A tryptophan on one of the target's strands is the landmark of this site, with a phenylalanine, a histidine and an arginine close by. The target is a GNAT family acetyltransferase from Oryzihumus, and the binder is a 90-residue minibinder. None of these designs has been made or tested: every structure and binding outcome is computed.

Target sequence: MSLQLDPMTEAEVDDYRVRSEEGYVRQRVDLGGEDEGDARRIAAEQMAEYFPEGRPGEGHHLFLARDGETGEVAGQLWLHERPHAVGTAVWVFDVEVAQAHRGKGLGRELMTWAEGWARDRGAAEIGLNVFGGNTVARALYGSLGYAETAVNMAKKLMP

Starting binder: SEVIERAKEYLEALEKARGNAEAVAKIAPDYIEYVKALVKAYGASEYWLKALAKAYEKAKNEGDTEKFIKLAKDFVEYMKPYDYASKMKQ

Backbone model:
Amino acid sequence: MSLQLDPMTEAEVDDYRVRSEEGYVRQRVDLGGEDEGDARRIAAEQMAEYFPEGRPGEGHHLFLARDGETGEVAGQLWLHERPHAVGTAVWVFDVEVAQAHRGKGLGRELMTWAEGWARDRGAAEIGLNVFGGNTVARALYGSLGYAETAVNMAKKLMP
Amino acid sequence: SEVIERAKEYLEALEKARGNAEAVAKIAPDYIEYVKALVKAYGASEYWLKALAKAYEKAKNEGDTEKFIKLAKDFVEYMKPYDYASKMKQ
């Protein structure tokens, strides 16, 4: 399958901000084990920083991915360019395949597109954070050559 | 995060020292040690240490404080996504 990625329109960004904030909270709570109140506070602070006055801040790029044949929305991608000591660095803030389109290798296609996008813009590095419980995404990133840089680990000692 | 908050203190001091090579040269070694600790802790790019060391020598030897201050600010921007990851536990 071939995806067509286009920058989000203003209306698409408005919708995405709401969905993305809630999704972030869910990941922090469900996969990260965080308290819900804390997760909501952190997510709200981060979204306000990244979307000053509701518009993407400097260096943020948001894309919808559509099936090239049907035009159906199949996923989304949020990239951020930031300085690096040697050129720039790109961070993958969000990569998601729409539920109806999962199981077709589209996650790999989105990440390959993101890497190409970053290379074309002179990035020296592409990075991301993934919750330890997201084993599917971790397997994908490992297969694409991402290496762990730091790992947060914990052991519960109370019954 | 406590880590990024300490960076802000360094950046404030460096901004006040802008254009004063001696003042920047007194702050820079401490900032470089702070960066070294973060690079090691988070597995961040070692290129930052090389670039900061070169900029420190330029400030010290040529009086040019601008490169060091820019790199110091850029490092904080570079580390922001790592800071979000570090908040997962709290």

That tryptophan is target W91, and binder P81 and Y82 start out resting against it. Binder Y47, W48 and Y78 gather around target residues 82 to 86, while the binder's tail reaches target Y50, N129 and F131.

## Step 1: P81D and Q90A

What is the predicted binding consequence of P81D with Q90A?

Result: Enhanced binding, and both substitutions carry forward.

In the binder's fourth helix, P81 lies against target R82 and W91. Aspartate keeps those neighbours, reaches H80 and F93, and adds chemistry that proline lacks: a salt bridge with R82 and a hydrogen bond to H80. A backbone hydrogen bond links it to W91 too.

At the binder's tip, Q90 has no stable partner, whereas A90 bonds backbone to backbone with target G103. The pose shifts, and binder W48 and E77 leave target P83. The aspartate is a tempting explanation, but the pair shares the credit.

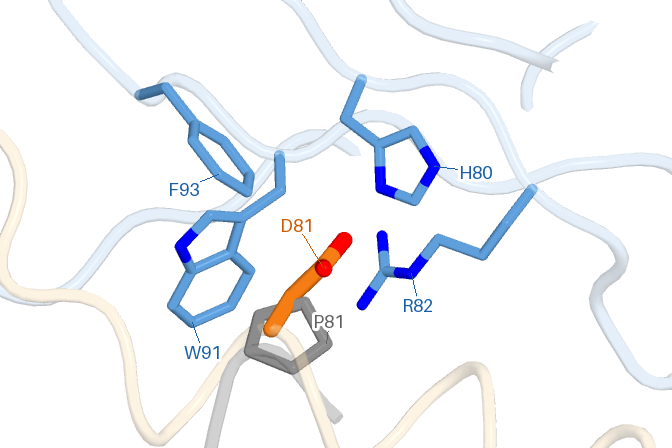
P81D beside target H80, R82, W91 and F93, with the old side chain gray, the new one orange and target residues blue. Dashes in these pictures mark polar contacts in a single prediction; the text follows the consensus of the predictions, so the two can differ.

## Step 2: Y78M

Is Y78M a predicted upgrade over the running best for binding?

Result: No, it's a large downgrade.

Binder Y78, also in the fourth helix, nestles among target R82, H84, A89 and E125, with a hydrogen bond to E125 and a backbone bond to R82. With methionine, the binder cannot be placed reliably. A flexible chain with neither ring nor hydroxyl probably cannot do the tyrosine's job.

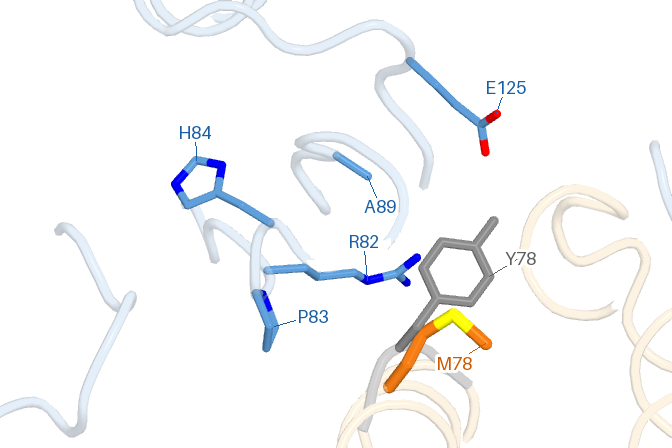
Y78M among target R82, P83, H84, A89 and E125.

## Step 3: Y42I and A90G

Do Y42I and A90G reduce the binder's predicted affinity?

Result: Yes, they reduce it.

Position 42, in the binder's second helix, keeps its backbone hydrogen bond to target T149. At the tip, glycine loses the bond to target G103 and only grazes F131 and N134 as the pose shifts. Its flexibility may loosen the tail, though the isoleucine could also contribute.

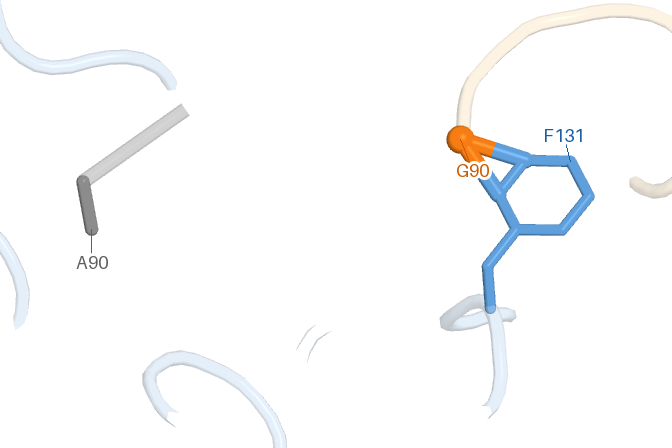
A90G near target F131, with the old binder laid onto the new pose.

## Step 4: M88V

Up, down, or flat: how does M88V affect modelled binding?

Result: Up, and V88 joins the running best.

On the binder's short strand, M88 touches target V95, G107, A137, L140 and Y141 and makes a backbone hydrogen bond to N134. Valine touches just A137 and Y141, while binder S86 gains a backbone hydrogen bond to target Q27. Reduced packing does not explain a gain, but valine is compact and favors strands, so it may help the tail settle.

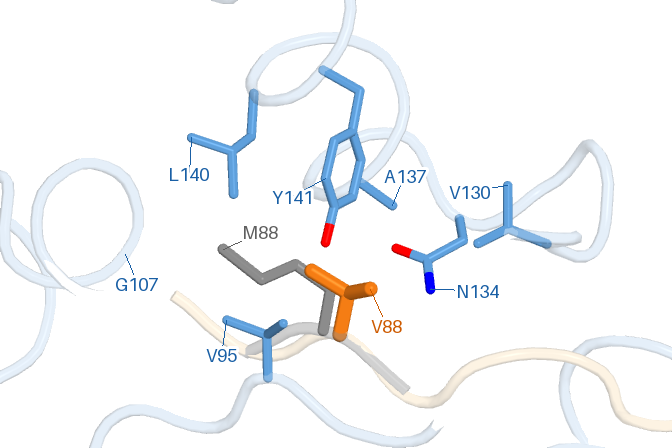
M88V amid target V95, N134, A137, L140 and Y141.

## Step 5: Y78F

Does Y78F hurt predicted binding?

Result: Yes, it hurts badly.

Phenylalanine preserves this helix position's packing with target R82, H84, A89 and E125, along with the backbone bond to R82. It lacks only the hydroxyl, and so loses the hydrogen bond to E125. Binder A85 also drops its backbone bond to target Q27. Such a small chemical change points to the hydroxyl as an important part of what Y78 offers.

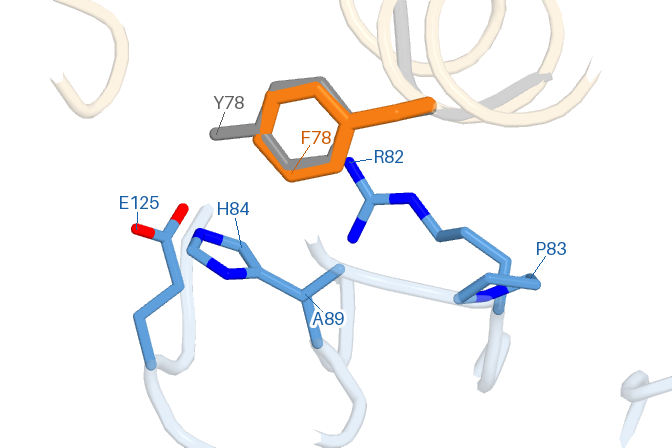
Y78F beside target R82, H84, A89 and E125.

## Step 6: Y84L

How would you sum up the computed effect of Y84L on binding?

Result: Greatly reduced binding.

In the loop after the binder's fourth helix, Y84 sits among three target aromatics, Y24, Y50 and F93, and makes a backbone hydrogen bond to W91. Leucine merely brushes Y50. The pose shifts, and binder D81, D83 and A85 lose backbone bonds to target W91, Q46 and Y24, respectively. A new hydrogen bond from binder S45 to target H84 does not compensate. The tyrosine appears to anchor this whole stretch.

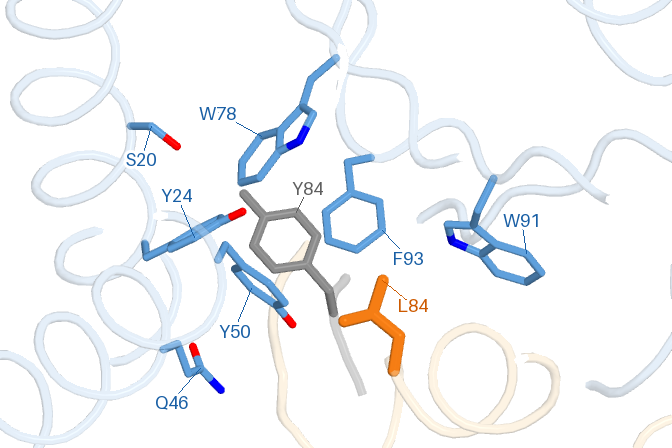
Y84L with target Y24, Q46, Y50, W91 and F93.

## Step 7: S45H and Y47E

Is S45H with Y47E expected to be a binding upgrade over the running best?

Result: No, it's a downgrade.

Binder loop residue S45 hardly reaches target H84 and E125; histidine meets both and hydrogen-bonds to E125. In the binder's third helix, glutamate at 47 keeps the tyrosine's contact with target V86 but gives up H84. Lost ring packing or the cost of fitting a histidine could outweigh the new bond, but the contacts do not settle it.

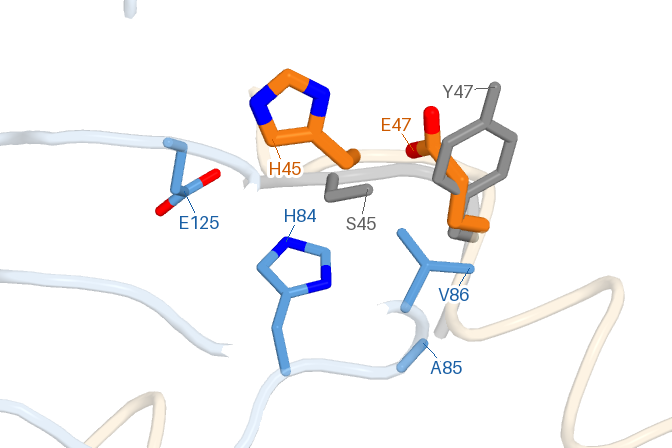
Y47E and S45H near target H84, A85, V86 and E125.

## Step 8: Y82L and K87P

Do Y82L and K87P reduce modelled affinity?

Result: Yes, they reduce it sharply.

Leucine at binder helix position 82 still rests on target W91 and adds a backbone hydrogen bond to N129. On the binder's strand, K87 pairs its backbone with target F93 and V95 and forms salt bridges with D94 and E96. Proline retains only packing against Q27 and D94. Binder D83, Y84 and A85 lose backbone bonds as well.

Proline has no charge and no backbone NH to donate, making it the likelier culprit, although it is not tested alone.

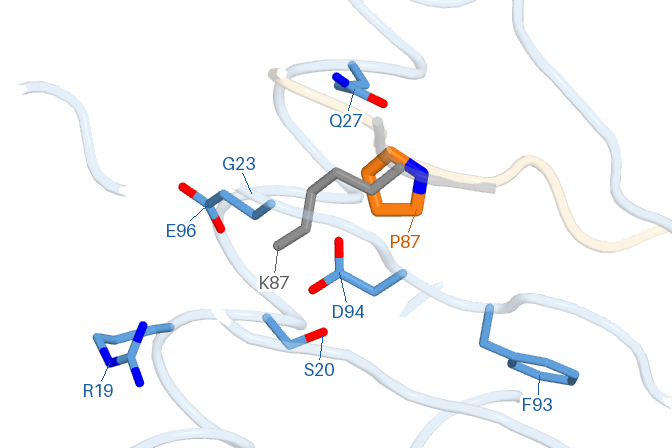
K87P beside target Q27, F93, D94 and E96.

## Step 9: Y47L, D81P and A90Q

Does predicted binding go up, down, or stay flat with Y47L, D81P and A90Q?

Result: Down, by a lot.

Leucine at binder position 47 touches target H84 and V86, as tyrosine does. The other substitutions undo step 1. Proline forfeits the salt bridge with target R82 and the bonds to H80 and W91, while glutamine trades the G103 bond for contact with V136. Binder residues 83 to 85 lose backbone bonds too. This supports the value of the first step's pair without separating its members.

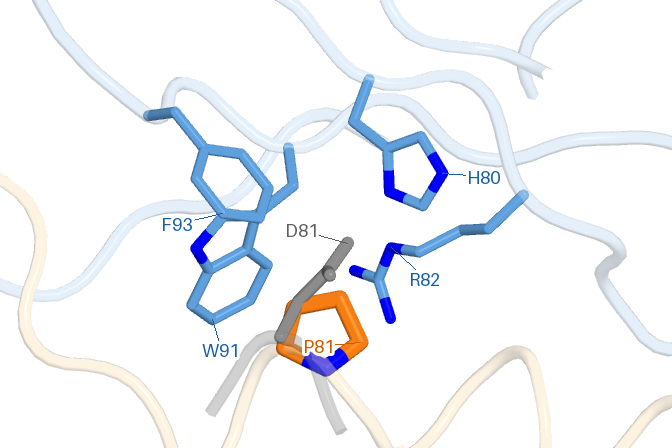
D81P against target H80, R82, W91 and F93.

## Step 10: Y84M

Is Y84M predicted to hurt binding?

Result: Yes, severely.

With methionine in this binder loop, no trustworthy bound arrangement emerges. Two nonaromatic hydrophobic residues have now fallen well short here, suggesting that target Y24, Y50 and F93 prefer a broad, flat ring.

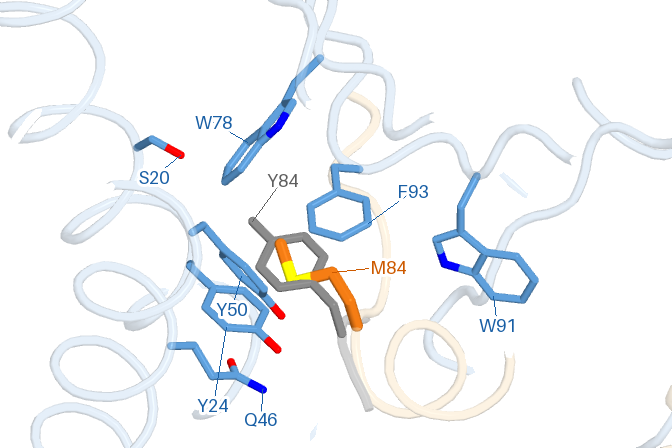
Y84M among target Y24, Y50, W78, W91 and F93.

## Step 11: S45A, E77L and V88L

What do S45A, E77L and V88L together mean for modelled binding?

Result: Reduced binding.

Binder positions 45 and 77 remain on the fringe, the former near target H84 and E125, the latter near R82 and now P83. On the strand, leucine extends valine's contacts to target V95, V136 and L140, but binder S86 loses its backbone bond to target Q27. As in step 4, a longer side chain at 88 may keep the tail from seating well, though any of the three substitutions could matter.

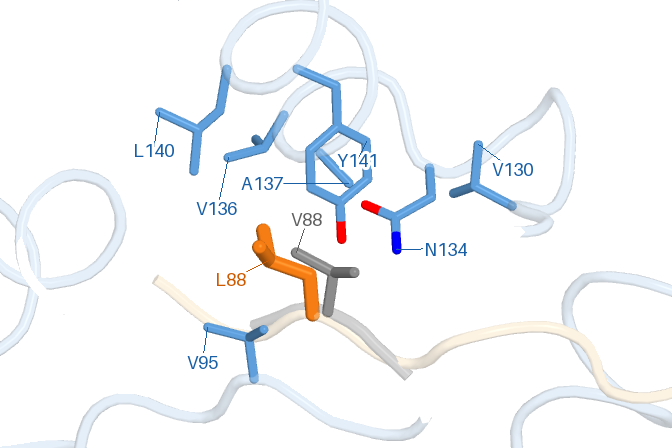
V88L amid target V95, V136, A137, L140 and Y141.

## Step 12: K80E

Does K80E upgrade the running best's computed binding?

Result: No, it's a downgrade.

K80, in the binder's fourth helix, forms a salt bridge with target E49. Glutamate finds no lasting partner, and new contacts from binder E77 to target R82 and P83 do not make up the difference. The likely cause is the charge reversal, which removes an attraction and may add repulsion.

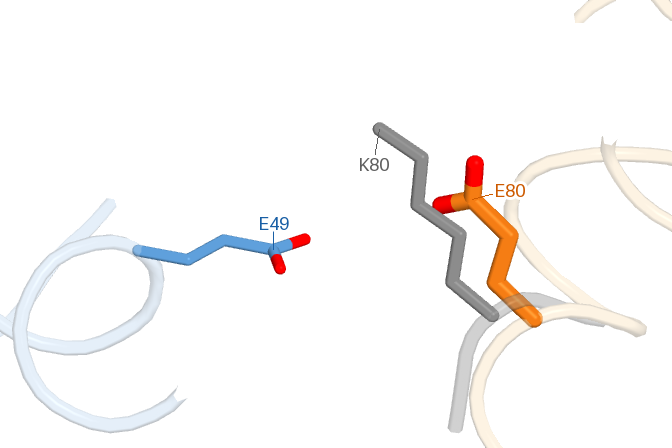
K80E near target E49.

## Step 13: W48I

Does W48I reduce the expected affinity for the target?

Result: Yes, by a wide margin.

From the binder's third helix, W48 lies against H84 and A85 of a target loop. The isoleucine variant has no dependable pose, so its contacts cannot be read. A small branched side chain presumably cannot cover the loop as tryptophan's rings do.

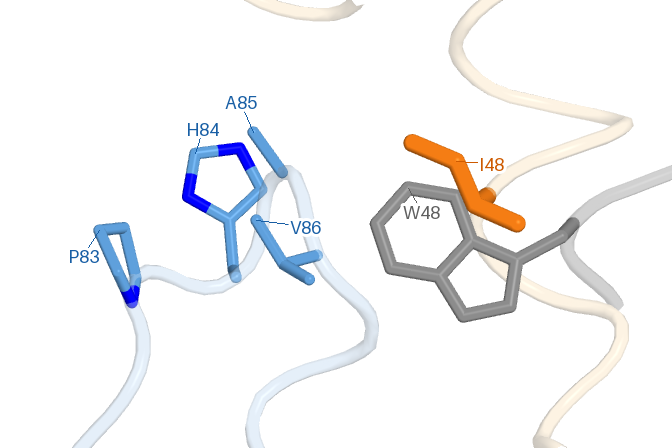
W48I beside target P83, H84, A85 and V86.

## Step 14: S45N, W48V and Y78F

Up, down, or flat: where do S45N, W48V and Y78F take predicted binding?

Result: Far down.

The binder's placement is again uncertain. This variant removes both the tryptophan covering target H84 and A85 and the hydroxyl that bonds to target E125. Each removal is costly in an earlier step, so the outcome says little about asparagine at peripheral binder position 45.

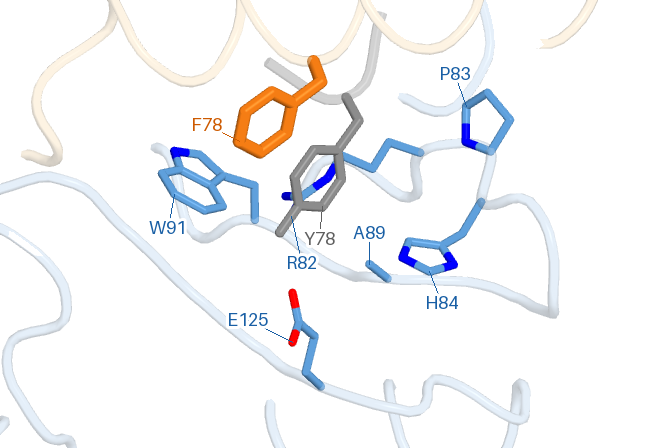
Y78F with target R82, H84, A89, W91 and E125.

## Step 15: Y47D, A51V and A90V

Do Y47D, A51V and A90V hurt modelled binding?

Result: No, they help, and all three carry forward.

In the binder's third helix, D47 keeps target V86 but loses H84, while V51 turns a glancing contact with target A85 into packing. At the tip, V90 preserves the backbone bond with target G103 and adds contacts with V97, G107 and L140. Binder K89 also loses a close like-charge encounter with target R102.

The two valines plausibly fill space that alanine leaves empty. Whether the aspartate helps or is simply outweighed remains unknown.

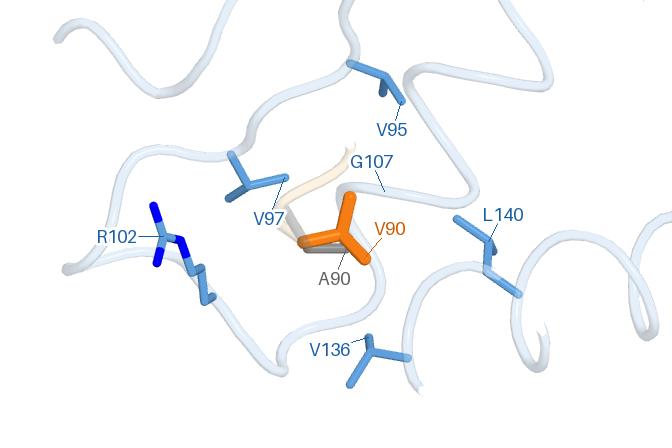
A90V among target V97, R102, G107 and L140.

## Step 16: A85V

In short, what is the predicted binding consequence of A85V?

Result: Enhanced binding, and the substitution is kept.

Binder loop residue A85 touches target F131 and makes backbone hydrogen bonds to Y24 and Q27. Valine gives up the Y24 bond, keeps the one to Q27, and spreads across N129, V130 and F131. Its two extra methyl groups probably provide enough packing to repay the lost bond.

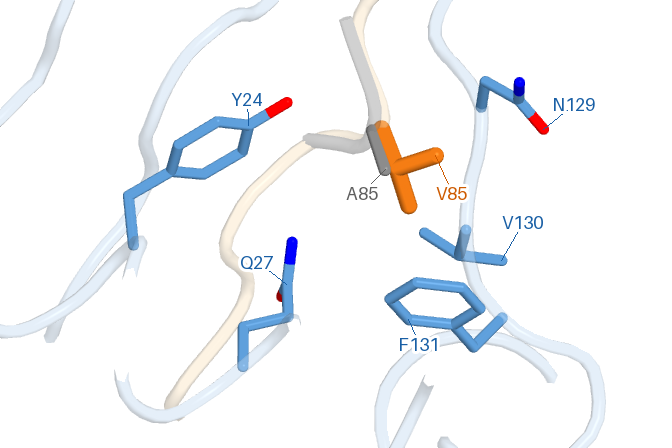
A85V beside target Y24, Q27, N129, V130 and F131.

## What this target wants

The overall best design carries Y47D, A51V, P81D, A85V, M88V and Q90V relative to the start. It is predicted to bind far better, with a confidently modelled interface.

Final binder: SEVIERAKEYLEALEKARGNAEAVAKIAPDYIEYVKALVKAYGASEDWLKVLAKAYEKAKNEGDTEKFIKLAKDFVEYMKDYDYVSKVKV

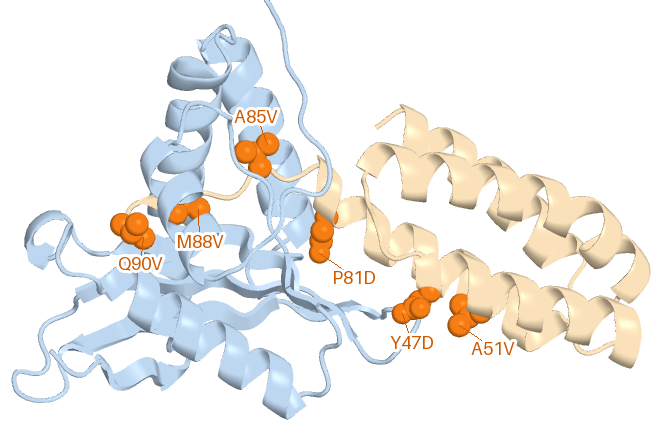
The final complex, with the target pale blue, the binder pale orange and side chains that differ from the start as orange spheres.

The predictions favor three aromatic anchors on the binder: W48 against target H84 and A85, Y78 with its hydroxyl reaching target E125, and Y84 among target Y24, Y50 and F93. They also favor complementary charges, with binder K80 facing target E49, binder D81 facing target R82 and binder K87 facing target D94. Evidence for the last two comes only from combined substitutions.

Along the tail, the models favor a backbone free to pair with the target's strand from F93 to V97, supported by compact hydrophobic side chains. Valine wins on its own at binder positions 85 and 88, and as part of a group at 90 and at helix position 51.

The changes to avoid are aliphatic replacements for the anchors, loss of the Y78 hydroxyl and an acid at binder position 80, and probably also proline at 87, a longer side chain at 88 and glycine at 90.